The target was a bacterial thiol-disulfide oxidoreductase: MYAMKSKIIQLFCLLLLFACQKNDIEVFNGSNTNLTKLEGSWVVINYWADWCAPCIKEIPELNEFAHENKDIFVFTFNFDQLDQEDLAPVANKFNIKVPSLVTHPRDIWGIQTPPAVPATFFINPNGELSLSLFRPQTKDALNDILLDLKQAF

The starting binder was an antibody Fv: VH: QVQLVQSGAEVKKPGSSVKVSCKASGGTSTMYADHWVRQAPGQGLEYLGYIWLNNGNTNYNEKFKGRVTITADKSTSTAYMELSSLRSEDTAVYYCARDDVSSYDDPRNYWGQGTMVTVSS VL: DVVMTQSPLSLPVTLGQPASISCRSSQSLVDRRGNNKLYWFQQRPGQSPRRLIYKGSNRQSGVPDRFSGSGSGTDFTLKISRVEAEDVGVYYCMQGSKNPRTFGQGTKLEIK

Folding the sequences together gives this model.
Amino acid sequence: MYAMKSKIIQLFCLLLLFACQKNDIEVFNGSNTNLTKLEGSWVVINYWADWCAPCIKEIPELNEFAHENKDIFVFTFNFDQLDQEDLAPVANKFNIKVPSLVTHPRDIWGIQTPPAVPATFFINPNGELSLSLFRPQTKDALNDILLDLKQAF
Amino acid sequence: QVQLVQSGAEVKKPGSSVKVSCKASGGTSTMYADHWVRQAPGQGLEYLGYIWLNNGNTNYNEKFKGRVTITADKSTSTAYMELSSLRSEDTAVYYCARDDVSSYDDPRNYWGQGTMVTVSS
Amino acid sequence: DVVMTQSPLSLPVTLGQPASISCRSSQSLVDRRGNNKLYWFQQRPGQSPRRLIYKGSNRQSGVPDRFSGSGSGTDFTLKISRVEAEDVGVYYCMQGSKNPRTFGQGTKLEIK
């Protein structure tokens, strides 16, 4: 009787621990998340800064790419690592519709910080870096790249 | 232009909880942070925590962690602060404040009128 | 927590004369962009606080130009070039560099 109740309690506690995974990845203009929720999907990360004219010109293309590909995760990351107080008005000024990572991608995936912006990183469903792009991209280029990467995966 | 209106004064017994509301009028909100600050009688300002309305991100002063819960309802433009396990030293005026950061060159800061919470046995 | 220390705590001032309030932080408040995450608030008697200065030196819209903020890193100053009767109240600095945000003790400005 006690042994069976203890095993049921232990199993219930184990189930609660697995169900209570923290959302340790902070996101602006989107839901906080965690690596487990991102695994199984492609992740695209665009590094940008407000002083980077090519980055600014790329934003509408990135917005459209994210809108057309709701089966993947598309994030921006501010190269200057602005906190939310400063990131919010800058993102609003440039009409960024894509969620922004606040947690540094280096701390999530171990990606080295690019030497310049814009930079776009594709991370596969296993959480591995598959491609790094160091030039601005159009929506159509990003779609073609995503298709090629999905086919090769 | 934005006005923050808080719920009315409350008298509470030790060990109970209080939930203070802060309703904004005159704005649309995805670029707001709501802050909660208290002031004990004759004392200075003490920070409790914040919530970003666009994503629900919170941060709490560790002094109050476990007793403070800050939430928001975007549909009614209302933020809430709940303080549990009340003690007599929690007697204070509780303020909500809103940072509107949607304008890069002209950030706005608004304060509610304050809510007196008295904890007595 | 970042400790914010104001000086003086009580500031009697003659009408029309300048006033100066010091705020020191236990840690640097400058971010990667060079912004000082330091904020000044005024609380008039019986009223809610009102932000006067954001990010060290930026005056809020609608705040009279006799108020100015200066300083960087750990040392900050609020100046009132010519004190008026309506300036009576308590002035607080606050840091926004580290969580939790923390306030100074307040400086009570009074007219002599």

All structures and effects described here came from computation, and none was measured experimentally. Numbering runs sequentially along each chain rather than by an antibody scheme. Binder residues are marked heavy or light, and all others belong to the target.

The site comprised a loop from Val27 to Asn32, an acidic stretch from Asp80 to Asp86, and the helical surface continuing through Ala88, Pro89 and Asn92. The heavy chain covered the loop and helix, with heavy Trp52 against Gln84 and Glu85. The light chain faced the acidic stretch, where light Lys37 and light Lys55 formed salt bridges and light Tyr39 hydrogen-bonded to Glu85. Each round modified the best design so far, called the incumbent.

In round 1, heavy asparagine 55 to tyrosine was predicted to be affinity-neutral. This CDR-H2 position gave up a hydrogen bond to the Val27 backbone and instead packed against Phe28 and Asn29. The added ring contact may have roughly offset the lost bond, and the starting design remained the incumbent.

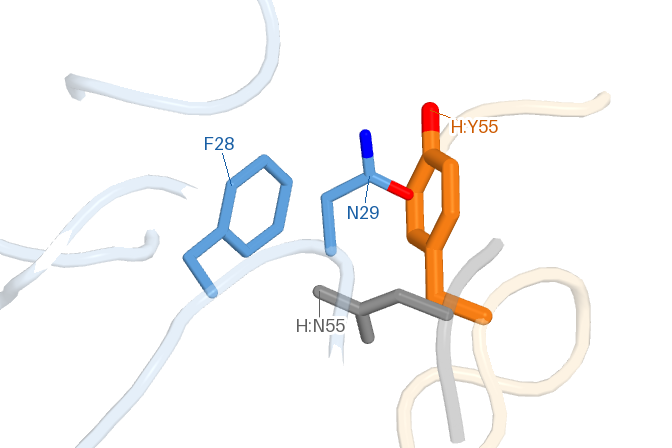
Heavy asparagine 55 (gray) to tyrosine (orange) beside target Phe28 and Asn29 (blue), with the old binder laid onto the new pose. Throughout, dashed lines are the polar contacts of just the one model drawn; some don't hold up in repeat predictions, and the text doesn't count them.

Once round 2 had changed heavy methionine 31 to tyrosine, heavy serine 102 to threonine and light arginine 33 to asparagine, the predicted interaction was strengthened. In CDR-H1, heavy Tyr31 kept methionine's contacts with Phe28, Ala88 and Asn92 and also reached Asn29, plausibly through its broader ring. Heavy Thr102 in CDR-H3 made a backbone hydrogen bond to Asn92. Light Asn33 in CDR-L1 exchanged salt bridges with Asp50 and Asp80 for a hydrogen bond to the Asp80 backbone. The contributions could not be separated, and all three substitutions were carried forward.

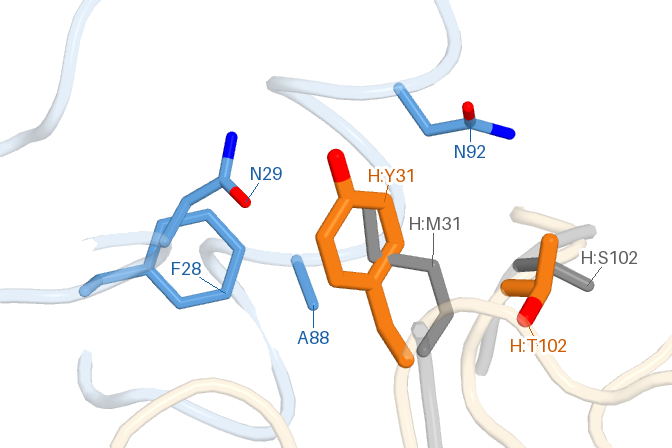
Heavy methionine 31 to tyrosine and heavy serine 102 to threonine, with target Phe28, Asn29, Ala88 and Asn92.

Owing to heavy asparagine 55 to isoleucine, heavy tyrosine 104 to tryptophan and light tyrosine 39 to histidine, the round 3 complex was predicted to weaken greatly. The original residues had, respectively, bonded to the Val27 backbone, rested on Pro89 and Val90, and bonded to Glu85. The variant could not be placed reliably, so the cause remained unresolved, and it was discarded.

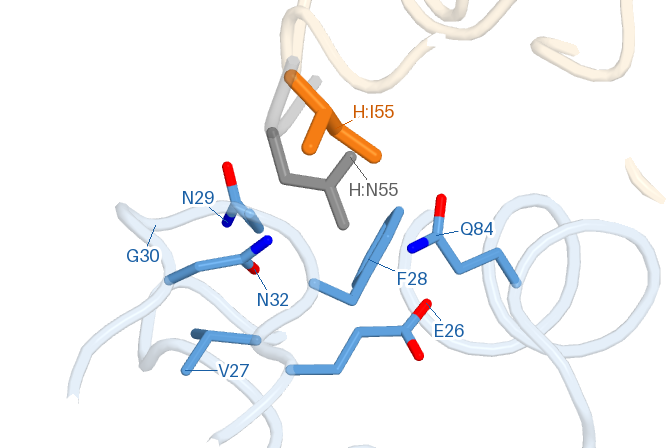
Heavy asparagine 55 to isoleucine, with target Val27, Phe28, Asn29 and Gly30.

As a variant of the incumbent, round 4's combination of heavy asparagine 57 to methionine, light asparagine 33 to valine and light lysine 55 to arginine was a much weaker predicted binder and was dropped. Heavy Met57 lost hydrogen bonds to Glu26 and Asn32, and light Val33 lost the bond to the Asp80 backbone. Light Arg55 still paired with Asp86 but no longer lay against Glu85. Replacing bonded amides with nonpolar groups probably suited this polar surface poorly.

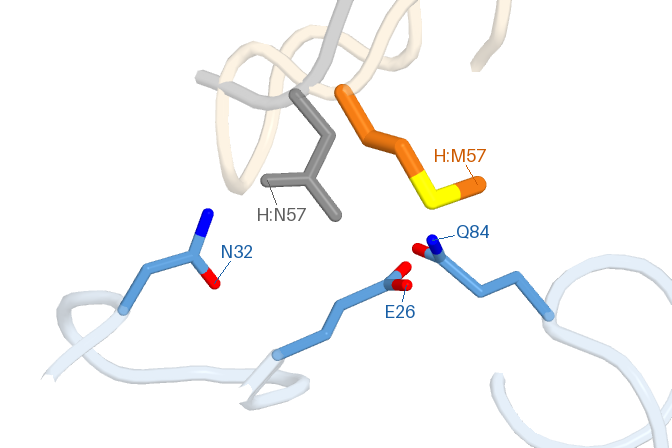
Heavy asparagine 57 to methionine, with target Glu26, Asn32 and Gln84.

Round 5 combined heavy tyrosine 31 to leucine, light arginine 32 to histidine and light asparagine 35 to glutamate. The modelled complex bound less tightly than that of the incumbent, which was retained. Heavy Leu31 reached only Asn92, leaving Phe28, Asn29 and Ala88, while light His32 preserved the contacts with Gln81. Light Glu35 lost the hydrogen bond to Asp86, whose negative charge would tend to repel it.

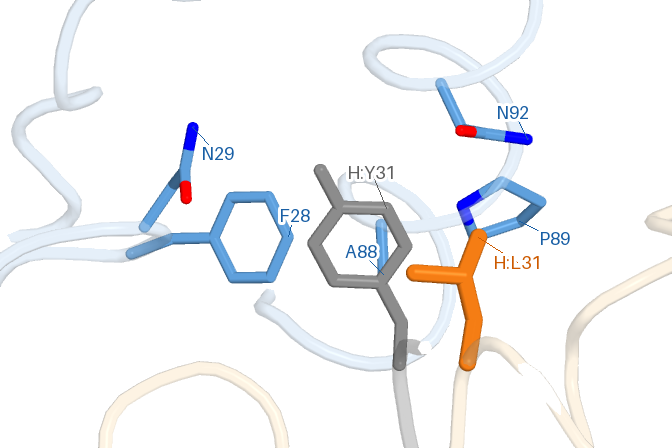
Heavy tyrosine 31 to leucine, with target Phe28, Asn29, Ala88 and Asn92.

The round 6 binder, with heavy tyrosine 31 to valine, heavy asparagine 57 to tyrosine and light arginine 32 to tyrosine, was a far weaker predicted hit and was not kept. It lacked the ring spanning loop and helix, the amide bonded to Glu26 and Asn32, and the arginine bonded to Gln81. Its position on the target was too uncertain to assign new contacts.

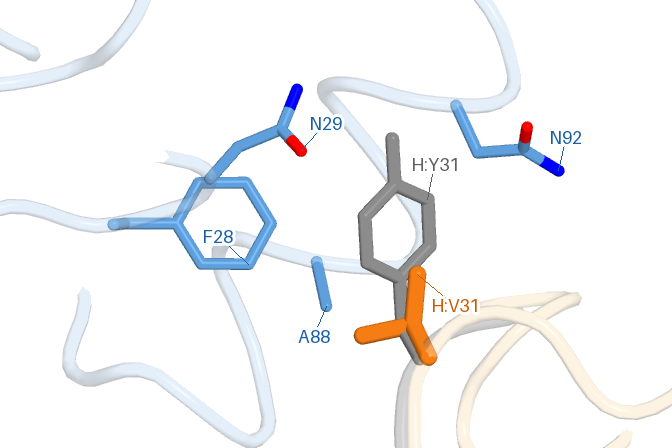
Heavy tyrosine 31 to valine, laid onto the earlier design's pose, with target Phe28, Asn29, Ala88 and Asn92.

In round 7, heavy threonine 102 to valine was computed to be affinity-reducing, and threonine stayed. Valine still touched Asn92, but the backbone hydrogen bond was gone, and CDR-H2 contacts also shifted. Because valine replaces threonine's hydroxyl with a methyl group, the hydroxyl may have helped indirectly, by positioning the CDR-H3 backbone.

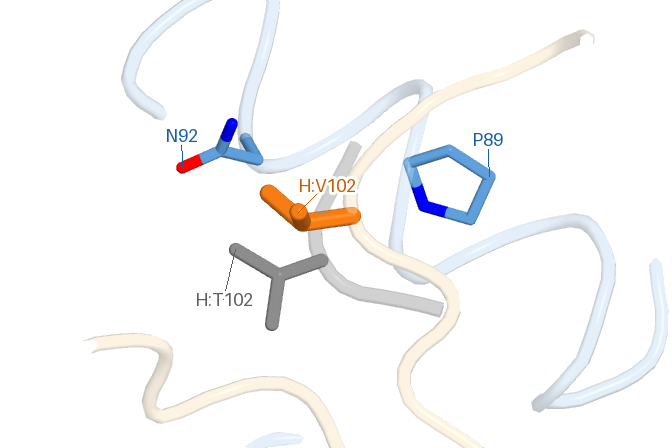
Heavy threonine 102 to valine, with target Pro89 and Asn92.

Once heavy asparagine 55 to tyrosine was made again in round 8, the predicted interaction was strengthened, giving a new incumbent. The bond to Val27 was again lost, but the ring now lay on Asn29 and Gly30, and heavy Tyr31 extended its contacts to Ala91. The contrast with round 1 suggested that this substitution's value depended on its background, perhaps on heavy Tyr31 touching the same target loop.

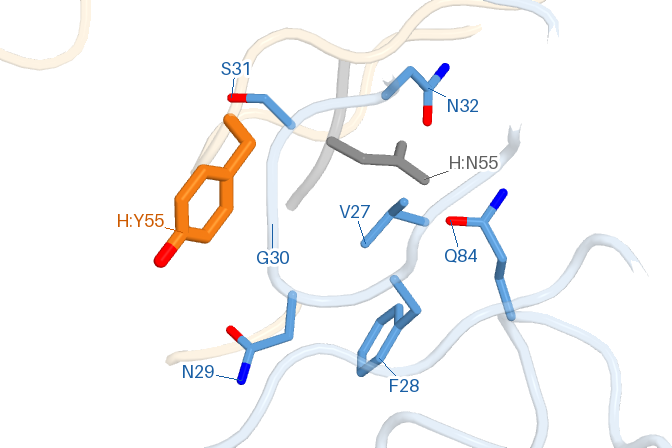
Heavy asparagine 55 to tyrosine, with the target loop from Val27 to Asn32.

Owing to heavy tyrosine 55 to aspartate, heavy threonine 102 to serine and heavy tyrosine 104 to glutamate, the round 9 complex was predicted to strengthen. Heavy Asp55 stayed against Asn29 and Gly30 and added hydrogen bonds to their backbone, a role suited to a short carboxylate that can accept bonds from backbone NH groups. Heavy Ser102 regained the backbone bond to Asn92, where threonine had by then only packed. Heavy Glu104 kept the Pro89 contact. The set became the incumbent, although no single member could be credited.

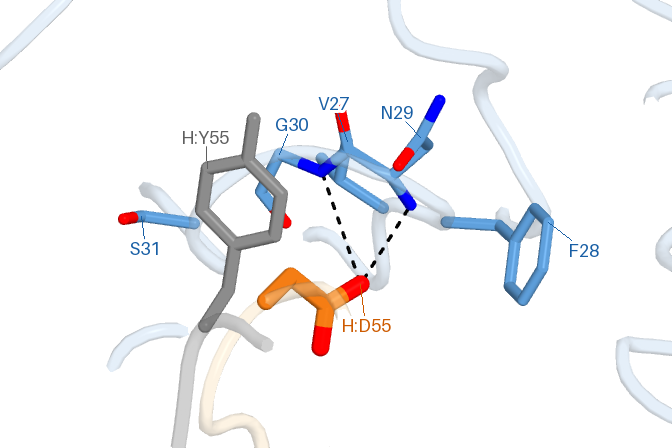
Heavy tyrosine 55 to aspartate, with the target loop from Val27 to Ser31.

As a variant of this incumbent, round 10's combination of heavy aspartate 55 to asparagine, light asparagine 33 to arginine and light lysine 37 to leucine was a far weaker predicted binder and was rejected. Leucine could not replace lysine's salt bridges to Asp83, Glu85 and Asp86, and the side chains bonded to Asn29, Gly30 and Asp80 had changed too. No dependable structure emerged to distinguish these effects.

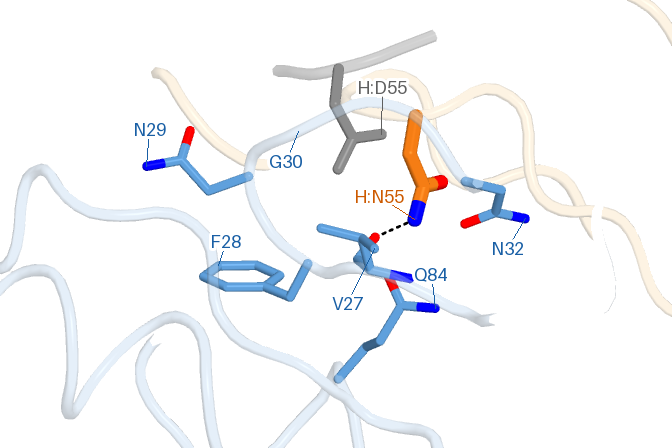
Heavy aspartate 55 to asparagine, with target Val27 to Gly30, Asn32 and Gln84.

Round 11 combined heavy tyrosine 31 to proline, heavy aspartate 55 to isoleucine and light lysine 55 to valine. The modelled complex bound much less tightly, and the incumbent stood. The binder sat differently, with heavy Pro31 on Lys93 and heavy Ile55 moved from Asn29 and Gly30 to a patch including Phe28, Ala91 and Ile96. Light Val55 lost the Asp86 salt bridge. Removing several anchors together probably allowed the shift.

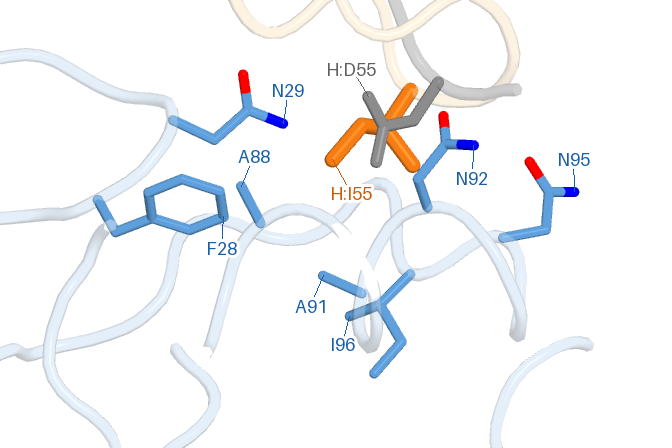
Heavy aspartate 55 to isoleucine near target Phe28, Ala91, Asn92 and Ile96, with the old binder laid onto the new pose.

The round 12 binder, with heavy tyrosine 50 to leucine, heavy aspartate 55 to isoleucine and light asparagine 35 to phenylalanine, was a much weaker predicted hit and was set aside. Heavy Ile55 covered Asn29 and Gly30 without bonding to their backbone, and light Phe35 put a nonpolar ring against Asp86, which asparagine had only grazed. Both may have covered polar groups without supplying partners. Heavy Leu50 lost a marginal contact with Gln84.

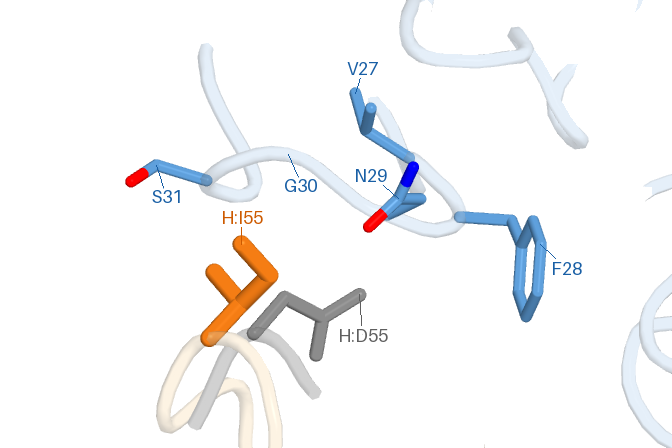
Heavy aspartate 55 to isoleucine, with the target loop from Val27 to Ser31.

In round 13, heavy aspartate 55 to asparagine, heavy valine 101 to serine and light asparagine 33 to arginine were together predicted to be strongly affinity-reducing and were not adopted. Heavy Asn55 held Gly30 but lost Asn29, which heavy Tyr31 also released. Heavy Ser101 merely brushed the helix where valine had packed against Ala88. These losses apparently outweighed the salt bridges from light Arg33 to Asp50 and Asp80.

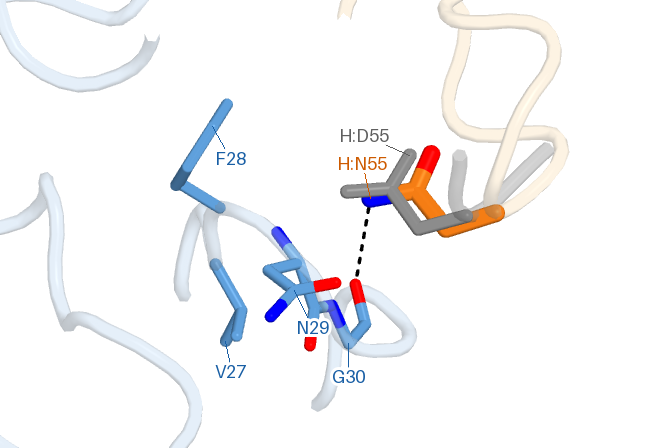
Heavy aspartate 55 to asparagine, with target Val27, Phe28, Asn29 and Gly30.

Once light lysine 37 to methionine was made in round 14, the predicted interaction was severely undermined. The salt bridges to Asp83, Glu85 and Asp86 disappeared, as did the bond from light Asn33 to Asp80. Methionine is similar to lysine in size but uncharged, so the result pointed to a need for positive charge at this acidic cluster. Lysine was retained.

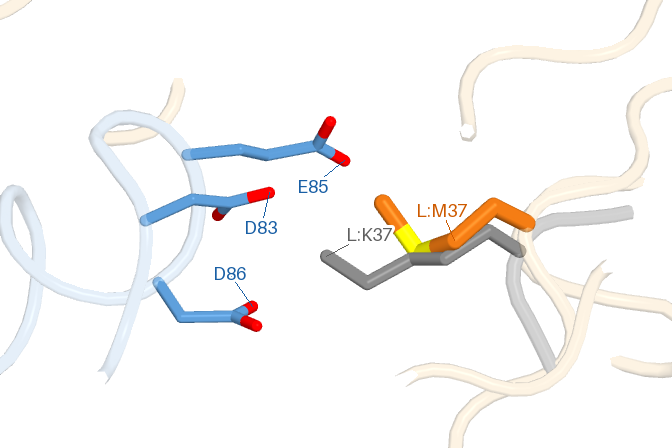
Light lysine 37 to methionine, with target Asp83, Glu85 and Asp86.

With light asparagine 33 to arginine in round 15, the complex was predicted to stay about as strong as before. Arginine exchanged the Asp80 backbone bond for a salt bridge to Asp50 and packing against Asp80 and Leu82. Asparagine was kept, but the even trade suggested that the losses in rounds 10 and 13 arose mainly from the accompanying substitutions.

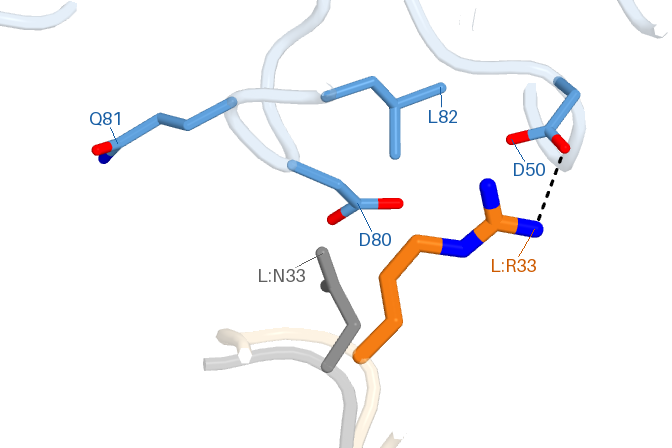
Light asparagine 33 to arginine, with target Asp50, Asp80, Gln81 and Leu82.

As a variant of the incumbent, round 16's combination of heavy aspartate 55 to asparagine, light asparagine 33 to lysine and light lysine 37 to asparagine was a far weaker predicted binder and was discarded. Its contacts could not be modelled with confidence. Loss of the charge facing Asp83, Glu85 and Asp86 was a likely contributor, given round 14, and a lysine elsewhere in CDR-L1 did not rescue the design.

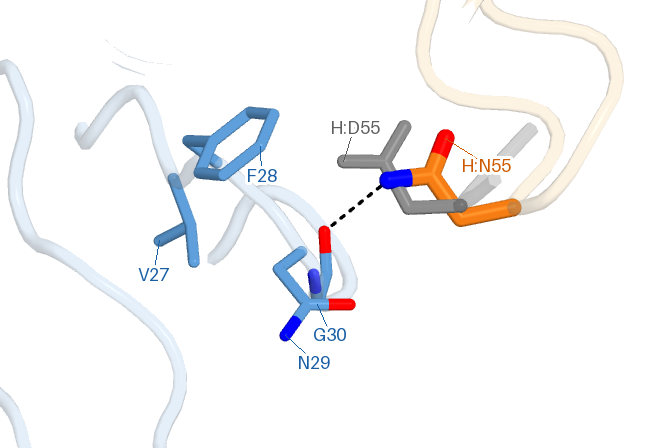
Heavy aspartate 55 to asparagine, with the target loop from Val27 to Gly30.

In round 17, the complex between the target and the heavy valine 101 to arginine variant was predicted to bind about as tightly as the incumbent, which was kept. Arginine left Ala88 to bond with the Glu85 backbone and pair with Asp86. That gain may have been cancelled as heavy Asp99 approached the like-charged Glu85 and heavy Asp55 lost its bond to Gly30.

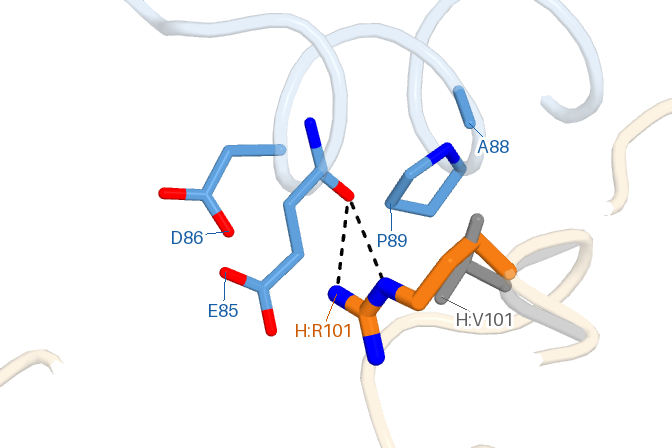
Heavy valine 101 to arginine, with target Glu85, Asp86, Ala88 and Pro89.

The best design overall was the one from round 9: VH: QVQLVQSGAEVKKPGSSVKVSCKASGGTSTYYADHWVRQAPGQGLEYLGYIWLNDGNTNYNEKFKGRVTITADKSTSTAYMELSSLRSEDTAVYYCARDDVSSEDDPRNYWGQGTMVTVSS VL: DVVMTQSPLSLPVTLGQPASISCRSSQSLVDRNGNNKLYWFQQRPGQSPRRLIYKGSNRQSGVPDRFSGSGSGTDFTLKISRVEAEDVGVYYCMQGSKNPRTFGQGTKLEIK

It differed from the start by heavy methionine 31 to tyrosine, heavy asparagine 55 to aspartate, heavy tyrosine 104 to glutamate and light arginine 33 to asparagine. Its interface was modelled with confidence, and its predicted binding was far better than that of the starting Fv.

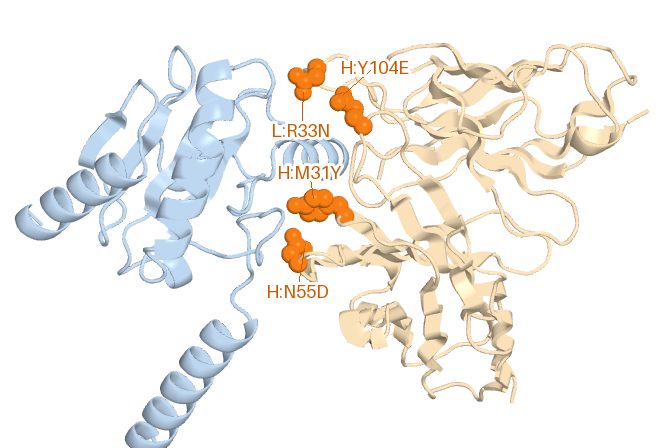
The final complex, with the target pale blue, the binder pale orange and side chains differing from the start as orange spheres.

The predictions most clearly favored a positive charge at light position 37, facing Asp83, Glu85 and Asp86, with light Tyr39 and light Lys55 engaging the same patch. On the heavy chain, they favored a small hydroxyl-bearing residue at heavy position 102 beside Asn92. From combined substitutions only, they also favored heavy Tyr31 spanning loop and helix, and polar side chains bonded to the loop backbone, as in heavy Asp55 and heavy Asn57. Heavy Trp52 packed against Phe28, Gln84 and Glu85 but was never varied. Light position 33 accepted asparagine or arginine, and heavy position 101 valine or arginine, so an added salt bridge did not guarantee a predicted gain. The changes to avoid were neutralizing light Lys37, placing valine at heavy position 102 and, less certainly, shrinking heavy Tyr31 or replacing hydrogen-bonding side chains with aliphatic ones.